# Antibody Fv variants against a phage tail protein

The target is a phage tail protein from Gammaproteobacteria.

Target sequence: MRHLAIGDKVFAVSSDTPLTSFERRSSGSWNEVGLIGSARSEKVGRPLDFINISCKWLRDSAFDNVDDLRKMIDVPQQVSDGQGRNLGRWTIKSISEKRSAFINNGKAMVTNLDLGLQEYRGES

Starting Fv, with heavy (HC) and light (LC) chains each numbered sequentially: VH: QITLKESGPTLVKPTQTLTLTCTVSGFSVSDRGMNWIRQPPGKALEWLGVIYANAFPNYNAAFMSRLTITKDNSKNQVVLTMNNMDPVDTATYYCARGLGPYVVNSFGYWGQGTLVTVSS VL: DIQMTQSPSSLSASVGDRVTITCKASQDINYFLAWYQQKPGKAPKLLIYDAEVRATGVPDRFSGSGYGTDFTFTISSLQPEDIATYFCQQANRQPLTFGQGTKLEIK

The predicted pose of the binder on its target:
């Protein structure tokens, strides 16, 4: 995957914001129900999907992009893949920013960013 | 308050390059993706491409070889450049924006449109 | 590219009539479909997105439904100001593509 669009903004491999991984998790509608001496499956509503995205950001390109992502927390966004396919609506549920490779002035030269997205389904 | 306005109208000769400017108010082009869409007379709309808020463009493959979309955040403008114009490119050209980051591919905001005529 | 086919291409109806327009996608587009109204010399106006959600300020007489490849747009009680061309647009995959339109006239 070369890039991902989250709302109006693109995360592209050809910039200083390359995606290092993309993972989507989906779960079925069947839960295990525990009974005395046995267990059974029971169909429930399908759990929401999750997307985990990792980025490695170098130097000066990172700062404004992380602030933009923080403004998106709890606001549903349309997400599209690098081929322009609509993946539906997702909410950023978590942002993990890890800074490393500090130089003498305290500036981090490497930022690892992890995004947790949860599928958003509107209510009727 | 949100307005989009295309430059023009424009008459170009075959083989010439078209340049259209969409000027925006009521929001910043640095915050929203901007789209170009055209409508040949009596025909369906054709999506040409988008430039995203962070200036990444994506083009309809049918036009990609001669189409460039750029933006100038300081002027709040988006620019369409299309090379090698042909009479079949005669159309009304629109700039358009999605409803918001939740709905980026359904266009709630349109310019008034500008007629581009390509003829000898 | 995803082809969008509308039916009918034109339609005449009386004020108060229920009007139905259909749109078929050449491949599955989930619920990612929009409906627009366009009057002569004007830019399109978004009426419906996500197959069934009315845009802000759109009257209740306009509705949409469908999922997958088959979609329906309905005007429950036609009004004189509804004379226009109506068209669908798939929002599932770039390039975004539009139906050829249905011209609606009032008898």
């Amino acid at each position: 995957m070369r890039h991902l669009a989250i709302g109006d903004k693109v995360f592209a491999v050809s910039s200083d914001t390359p995606l290092t991984s993309f993972e989507r998790r989906s779960s079925g509608s069947w839960n295990e129900v525990g009974l005395i001496g046995s267990a059974r499956s029971e169909k429930v509503g399908r759990p929401l999907d999750f997307i985990n995205i990792s980025c490695k950001w170098l130097r000066d390109s990172a700062f404004d992009n992380v602030d933009d992502l923080r403004k998106m927390i709890d606001v549903p966004q349309q997400v599209s893949d690098g081929q322009g396919r609509n993946l539906g609506r997702w909410t950023i549920k978590s942002i993990s920013e890890k800074r490393s490779a500090f130089i003498n002035n305290g500036k981090a030269m490497v930022t690892n960013l992890d995004l947790g997205l949860q599928e958003y389904r509107g209510e009727s | 308050q949100i307005t989009l306005k295309e430059s023009g109208p424009t008459l170009v000769k075959p083989t010439q390059t078209l340049t259209l400017t969409c000027t925006v108010s009521g929001f910043s082009v640095s915050d929203r993706g901007m789209n170009w869409i055209r409508q040949p007379p009596g025909k369906a709309l054709e999506w040409l491409g988008v430039i995203y808020a962070n200036a990444f463009p994506n083009y309809n493959a049918a036009f990609m070889s001669r189409l460039t979309i750029t933006k100038d955040n300081s002027k709040n403008q988006v620019v369409l450049t299309m090379n090698n114009m042909d009479p079949v490119d005669t159309a009304t050209y629109y700039c358009a924006r999605g409803l918001g980051p939740y709905v980026v591919n359904s266009f709630g905001y349109w310019g008034q449109g500008t007629l581009v005529t390509v003829s000898s | 590219d995803i082809q969008m086919t509308q039916s009918p291409s034109s339609l005449s109806a009386s004020v108060g009539d229920r009007v139905t327009i259909t749109c078929k996608a050449s491949q599955d587009i989930n619920y990612f479909l929009a409906w627009y109204q366009q009057k002569p010399g004007k830019a399109p106006k978004l009426l419906i997105y996500d197959a069934e959600v009315r845009a802000t300020g759109v009257p209740d007489r306009f509705s949409g439904s469908g999922y997958g490849t088959d979609f329906t747009f309905t005007i429950s009680s036609l009004q004189p100001e509804d004379i226009a061309t109506y068209f669908c647009q798939q929002a599932n995959r770039q390039p975004l593509t539009f139906g050829q339109g249905t011209k609606l006239e009032i008898k």

All structures and binding outcomes here are computed predictions, not measurements.

## Design 1: HC G33F

With HC G33F, the Fv is predicted to bind more loosely than the starting sequence, which serves as the template. In CDR-H1, Gly33 hydrogen-bonds through its backbone to target Asp8. Phenylalanine touches target Ala5, Asp8 and Val10 but loses that bond, and HC Arg32, Tyr52 and Ala53 also give up contacts with Asp8. The ring probably crowds a close fit, and the template keeps glycine.

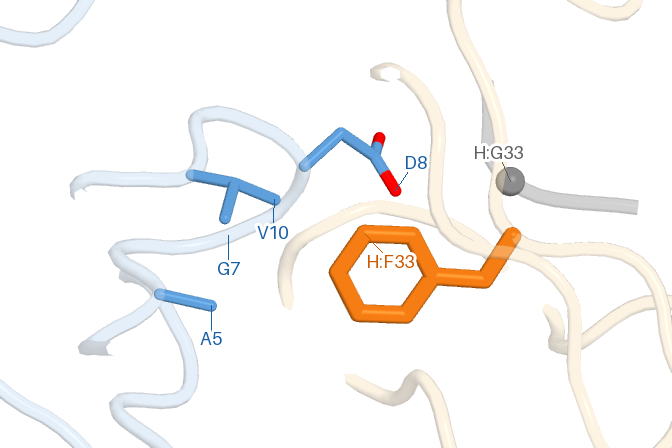
HC G33F, with the old side chain in gray, the new one in orange, and target Ala5, Gly7, Asp8 and Val10 in blue. Throughout, dashed lines are the polar contacts of just the one model drawn; the text follows the consensus of the predictions, so the two can differ.

## Design 2: HC P101N

HC P101N is predicted to be affinity-neutral. Pro101, in CDR-H3, rests against target Gln77 and forms a backbone hydrogen bond with Gln78. Asparagine preserves both, adds a hydrogen bond to Gln77 and reaches target Gly7. Meanwhile, HC Arg32 loses its salt bridge to target Asp8, so gains and losses may cancel. Proline stays.

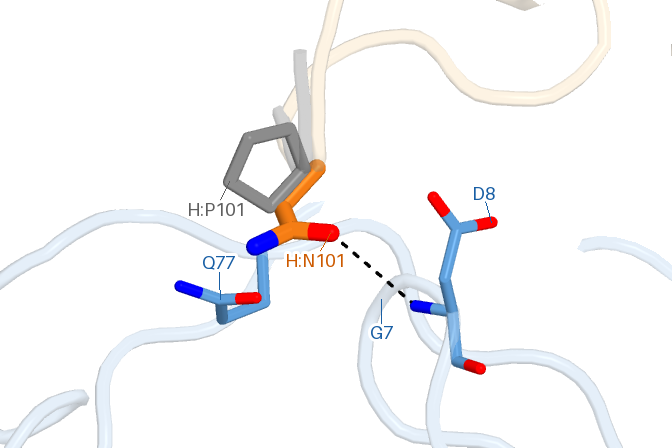
HC P101N with target Gly7, Asp8 and Gln77.

## Design 3: HC Y102D

Computed against the template, HC Y102D is positive for binding. The CDR-H3 tyrosine lies against target Pro76 and Arg89, with its backbone hydrogen-bonded to the arginine. Aspartate still touches both, forms a salt bridge with Arg89, contacts target Gln77 and hydrogen-bonds to target Ser124. A small acidic side chain likely suits the neighboring positive charge better than an aromatic ring does. The edit enters the template.

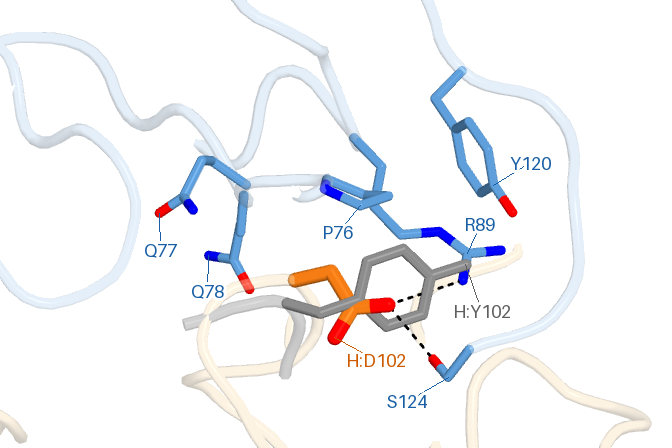
HC Y102D with target Pro76, Gln77, Gln78, Arg89, Tyr120 and Ser124.

## Design 4: HC Y52F

The HC Y52F design is expected to bind much like the template. Tyr52, in CDR-H2, sits against target Asp8 and Val10. Phenylalanine holds these contacts and also meets target Ala5 and Lys9. The ring appears to do most of the work in this template, with little need for the hydroxyl. Tyrosine is retained.

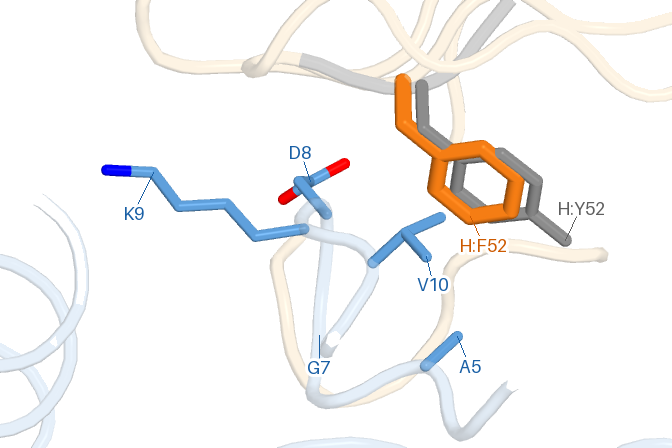
HC Y52F beside target Ala5, Gly7, Asp8, Lys9 and Val10.

## Design 5: LC R93Q

LC R93Q is modelled as affinity-neutral. Arg93, in CDR-L3, leans on target Arg85, bringing like charges together. Glutamine keeps the contact, removes the charge and hydrogen-bonds to the backbone of target Gln83. That looks favorable, and the contacts do not explain why no benefit follows. The edit is not carried forward.

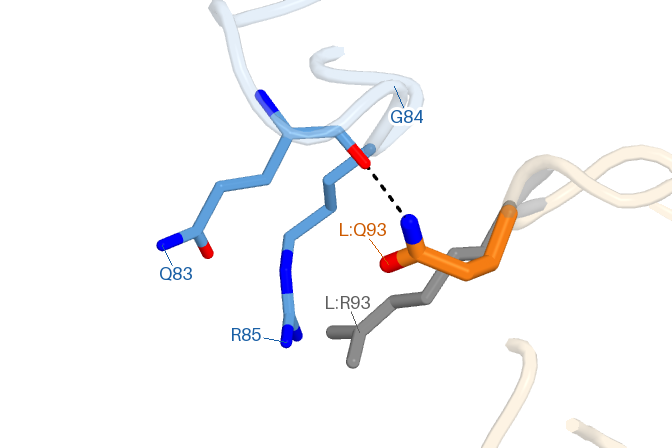
LC R93Q with target Gln83, Gly84 and Arg85.

## Design 6: LC D50E

The computed outcome for LC D50E is flat for binding. Asp50, in CDR-L2, forms a salt bridge with target Arg89 in the starting Fv but only grazes it in the current template. The longer glutamate restores the bridge. It may add little because HC Asp102 already pairs with that arginine. The template keeps LC Asp50.

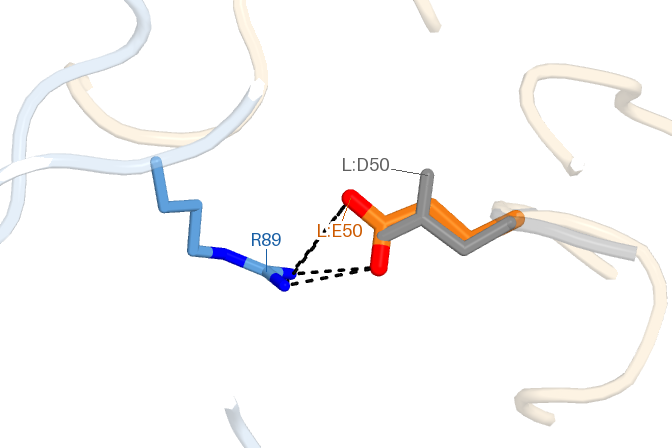
LC D50E and target Arg89.

## Design 7: LC R93W

With LC R93W, predicted binding is about as tight as the template's. Tryptophan lies against target Arg85 as arginine does, but without the like charge. Elsewhere, HC Tyr52 gains a hydrogen bond to target Arg2, and HC Phe56 meets target Met1 and Arg2. Charged, polar and aromatic residues all fare alike at LC 93, suggesting a tolerant position. Arginine stays.

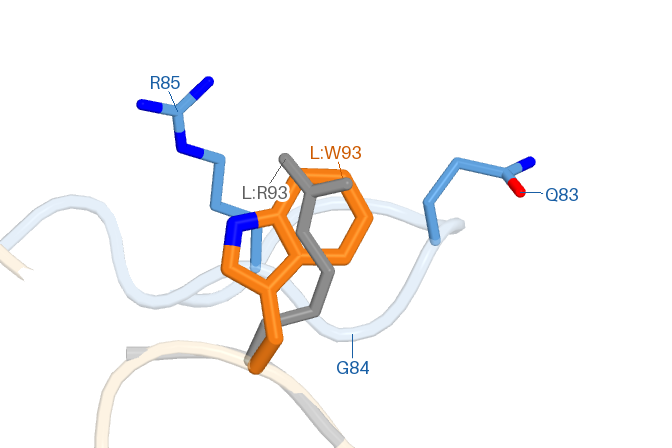
LC R93W beside target Gln83, Gly84 and Arg85.

## Design 8: LC N92I

The prediction for LC N92I is affinity-neutral. Asn92, in CDR-L3, pairs backbone to backbone with target Asn86. Isoleucine preserves that hydrogen bond and adds contact with target Arg85. A main-chain interaction can survive a change of side chain, which probably accounts for the tolerance. The template is unchanged.

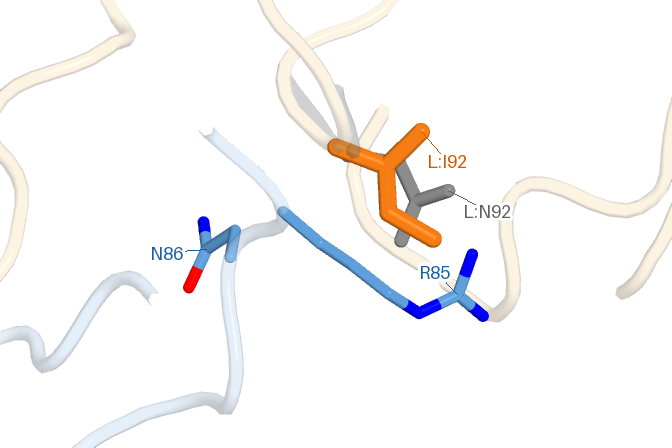
LC N92I with target Arg85 and Asn86.

## Design 9: HC N58A

Against the template, HC N58A computes as positive for binding. Asn58, in CDR-H2, has no consistent contact with the target, and alanine only brushes target Arg2. The gains lie with its neighbors: HC Tyr52 hydrogen-bonds to Arg2, and HC Phe56 settles against target Met1 and Arg2.

A smaller side chain may leave room for the target's N-terminal residues. However, the same contacts appear with LC R93W without benefit, so they do not fully explain the result. The edit joins HC Y102D in the template.

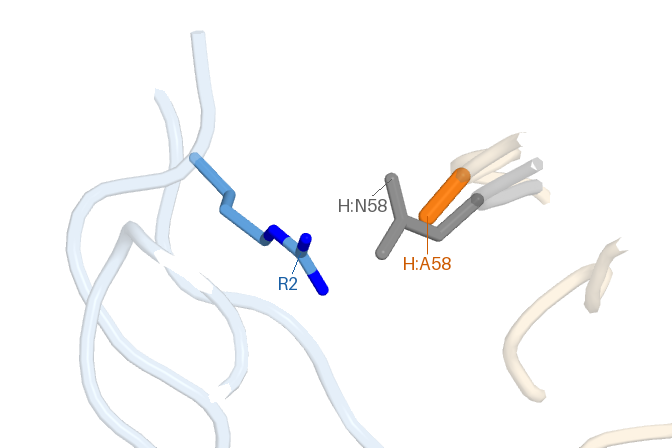
HC N58A and target Arg2.

## Design 10: LC Y49D

The LC Y49D design is predicted to hold the target about as well as the template does. This framework tyrosine skims target Arg89 and Ser124, whereas aspartate makes no lasting contact. HC Asp102 loses its salt bridge to Arg89 and its contact with target Gln77, while HC Pro101 meets Gln77 and HC Asn105 hydrogen-bonds to target Gln78. These shifts may offset each other. Tyrosine is kept.

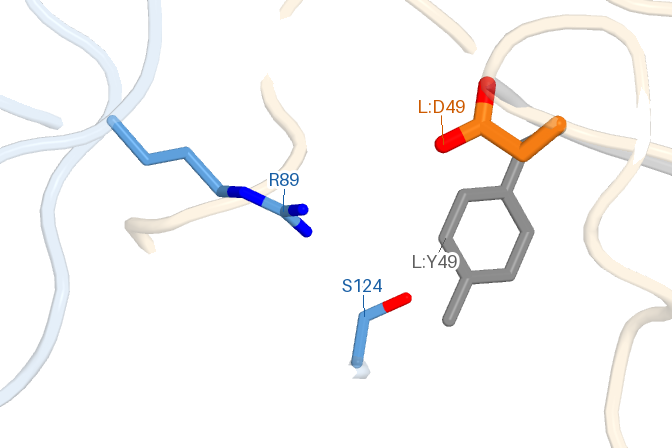
LC Y49D with target Arg89 and Ser124.

## Design 11: HC A53K

HC A53K is predicted to be affinity-enhancing. Ala53, in CDR-H2, touches target Asp8 and Lys9 and shares a backbone hydrogen bond with Asp8. Lysine retains all of this and extends to Asp68, on a target helix, to form a salt bridge. The gain plausibly comes from reaching a new charged partner while leaving the existing fit intact. The template now carries HC A53K, N58A and Y102D.

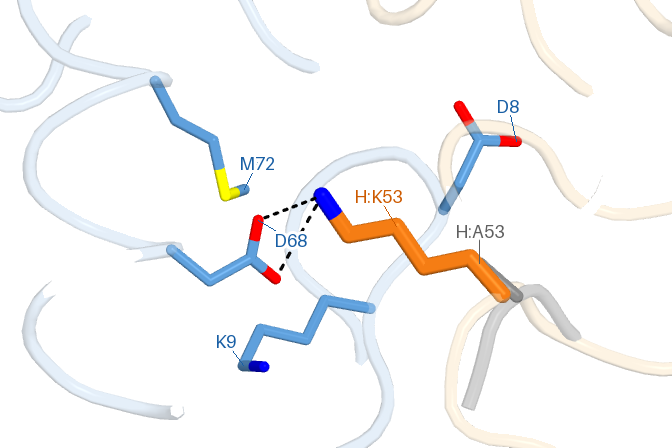
HC A53K with target Asp8, Lys9, Asp68 and Met72.

## Design 12: LC N92S

Computed binding is flat for LC N92S relative to the template. Serine makes the same main-chain hydrogen bond to target Asn86 as asparagine, and no other contact changes. Shortening the side chain has no evident cost, which supports a mainly backbone role for this position. Asparagine remains.

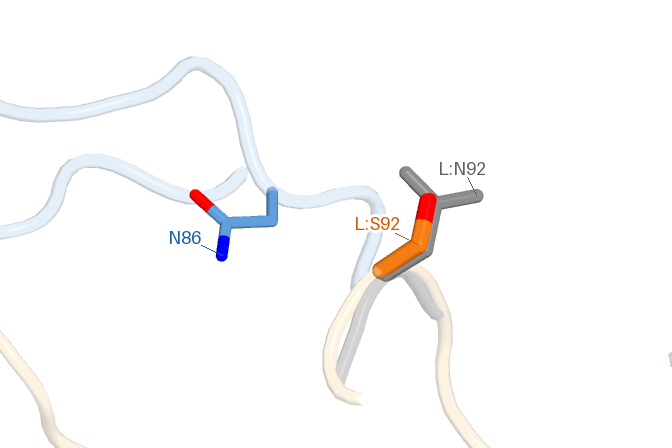
LC N92S and target Asn86.

## Design 13: HC V104I

With HC V104I, the Fv is expected to bind about as tightly as the template. Val104, in CDR-H3, nestles against target Gly7 and Gln78 and hydrogen-bonds to Gln78 through its backbone. Isoleucine, also branched and hydrophobic, reproduces these contacts. Its extra carbon seems to fit without finding a new partner. The template keeps valine.

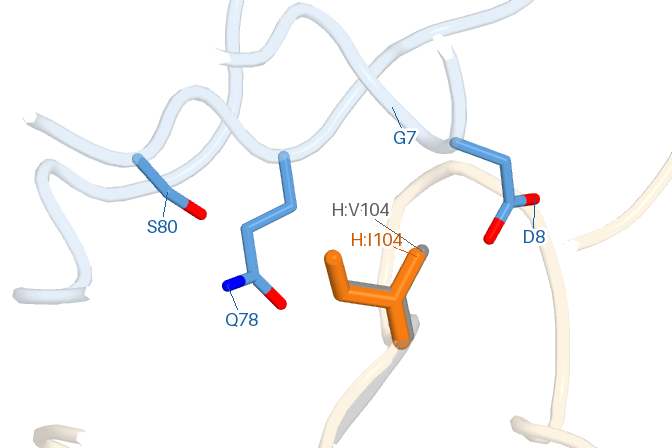
HC V104I with target Gly7, Asp8, Gln78 and Ser80.

## Design 14: LC N92Y

LC N92Y is affinity-neutral in the prediction. Tyrosine keeps asparagine's backbone bond to target Asn86 and, like isoleucine, adds contact with target Arg85. Since serine does as well without that contact, covering Arg85 from here appears to be worth little. The edit is set aside.

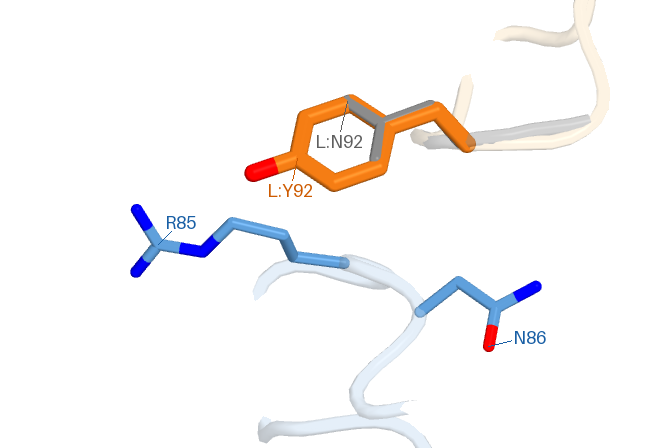
LC N92Y beside target Arg85 and Asn86.

## Design 15: LC F32W

Compared with the template, LC F32W leaves computed binding flat. Phe32, in CDR-L1, covers target Asn86 and Gly88, and the larger tryptophan also reaches Arg89. HC Asp102 gains a backbone hydrogen bond to Arg89 but loses its backbone bond to target Pro76 and its contact with Gln77. HC Arg32 also loses contact with target Asp8. The larger ring seems to trade some interactions for others, and phenylalanine stays.

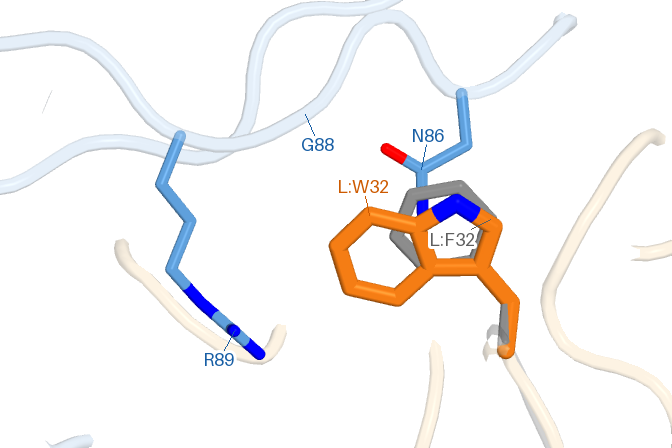
LC F32W with target Asn86, Gly88 and Arg89.

## Design 16: LC Q94W

The LC Q94W design is predicted to bind more loosely than the template. Gln94, in CDR-L3, hydrogen-bonds to target Arg2 and pairs with the backbone of target Gly84. Tryptophan lies against target Gln83 and Gly84 but makes neither bond. HC Tyr52 also loses its bond to Arg2, and HC Phe56 its contact with target Met1. The bulky ring probably disrupts a polar network shared by both chains. Glutamine is retained.

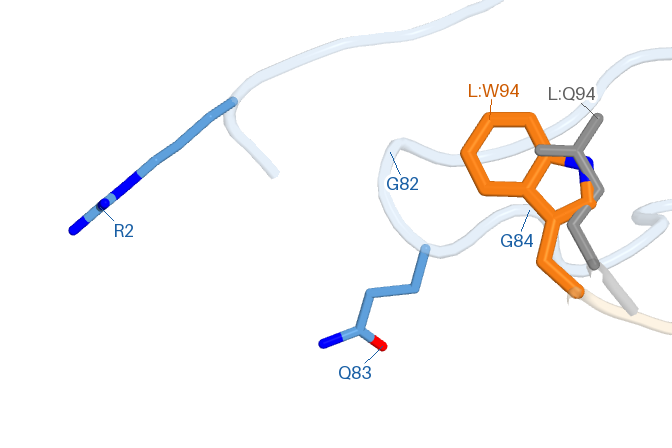
LC Q94W with target Arg2, Gly82, Gln83 and Gly84.

## The resulting Fv

The best overall is design 11, which combines HC A53K, N58A and Y102D with the starting LC. It is predicted to bind far better than the starting Fv, and its interface is modelled with confidence.

Final sequence: VH: QITLKESGPTLVKPTQTLTLTCTVSGFSVSDRGMNWIRQPPGKALEWLGVIYKNAFPAYNAAFMSRLTITKDNSKNQVVLTMNNMDPVDTATYYCARGLGPDVVNSFGYWGQGTLVTVSS VL: DIQMTQSPSSLSASVGDRVTITCKASQDINYFLAWYQQKPGKAPKLLIYDAEVRATGVPDRFSGSGYGTDFTFTISSLQPEDIATYFCQQANRQPLTFGQGTKLEIK

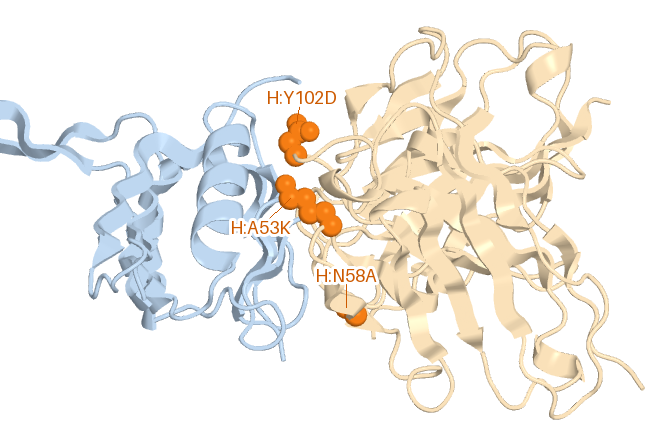
The whole final complex, with the target in pale blue, the Fv in pale orange, and the side chains from HC A53K, N58A and Y102D as orange spheres.

## What this target wants from a binder

The predictions favor an interface built on backbone hydrogen bonds. HC Gly33, Lys53 and Asn54 engage the target from Asp8 to Val10, CDR-H3 engages Pro76 to Gln78, and CDR-L3 holds the loop at Gly84 and Asn86. The rings of HC Tyr52, HC Phe56 and LC Phe32 supply surrounding contact.

For side chains, the predictions favor aspartate at HC 102 beside target Arg89, a long basic residue at HC 53 reaching target Asp68, and a small residue at HC 58 near target Arg2. HC 52 accepts tyrosine or phenylalanine, HC 101 proline or asparagine, and HC 104 valine or isoleucine. LC 92 and 93 tolerate varied chemistry, and the edits tried at LC 32, 49 and 50 make little predicted difference.

The predictions argue against bulky aromatics in place of HC Gly33 or LC Gln94. At both positions, a large ring gains surface contact at the expense of hydrogen bonds and of its neighbors' interactions, and modelled binding weakens.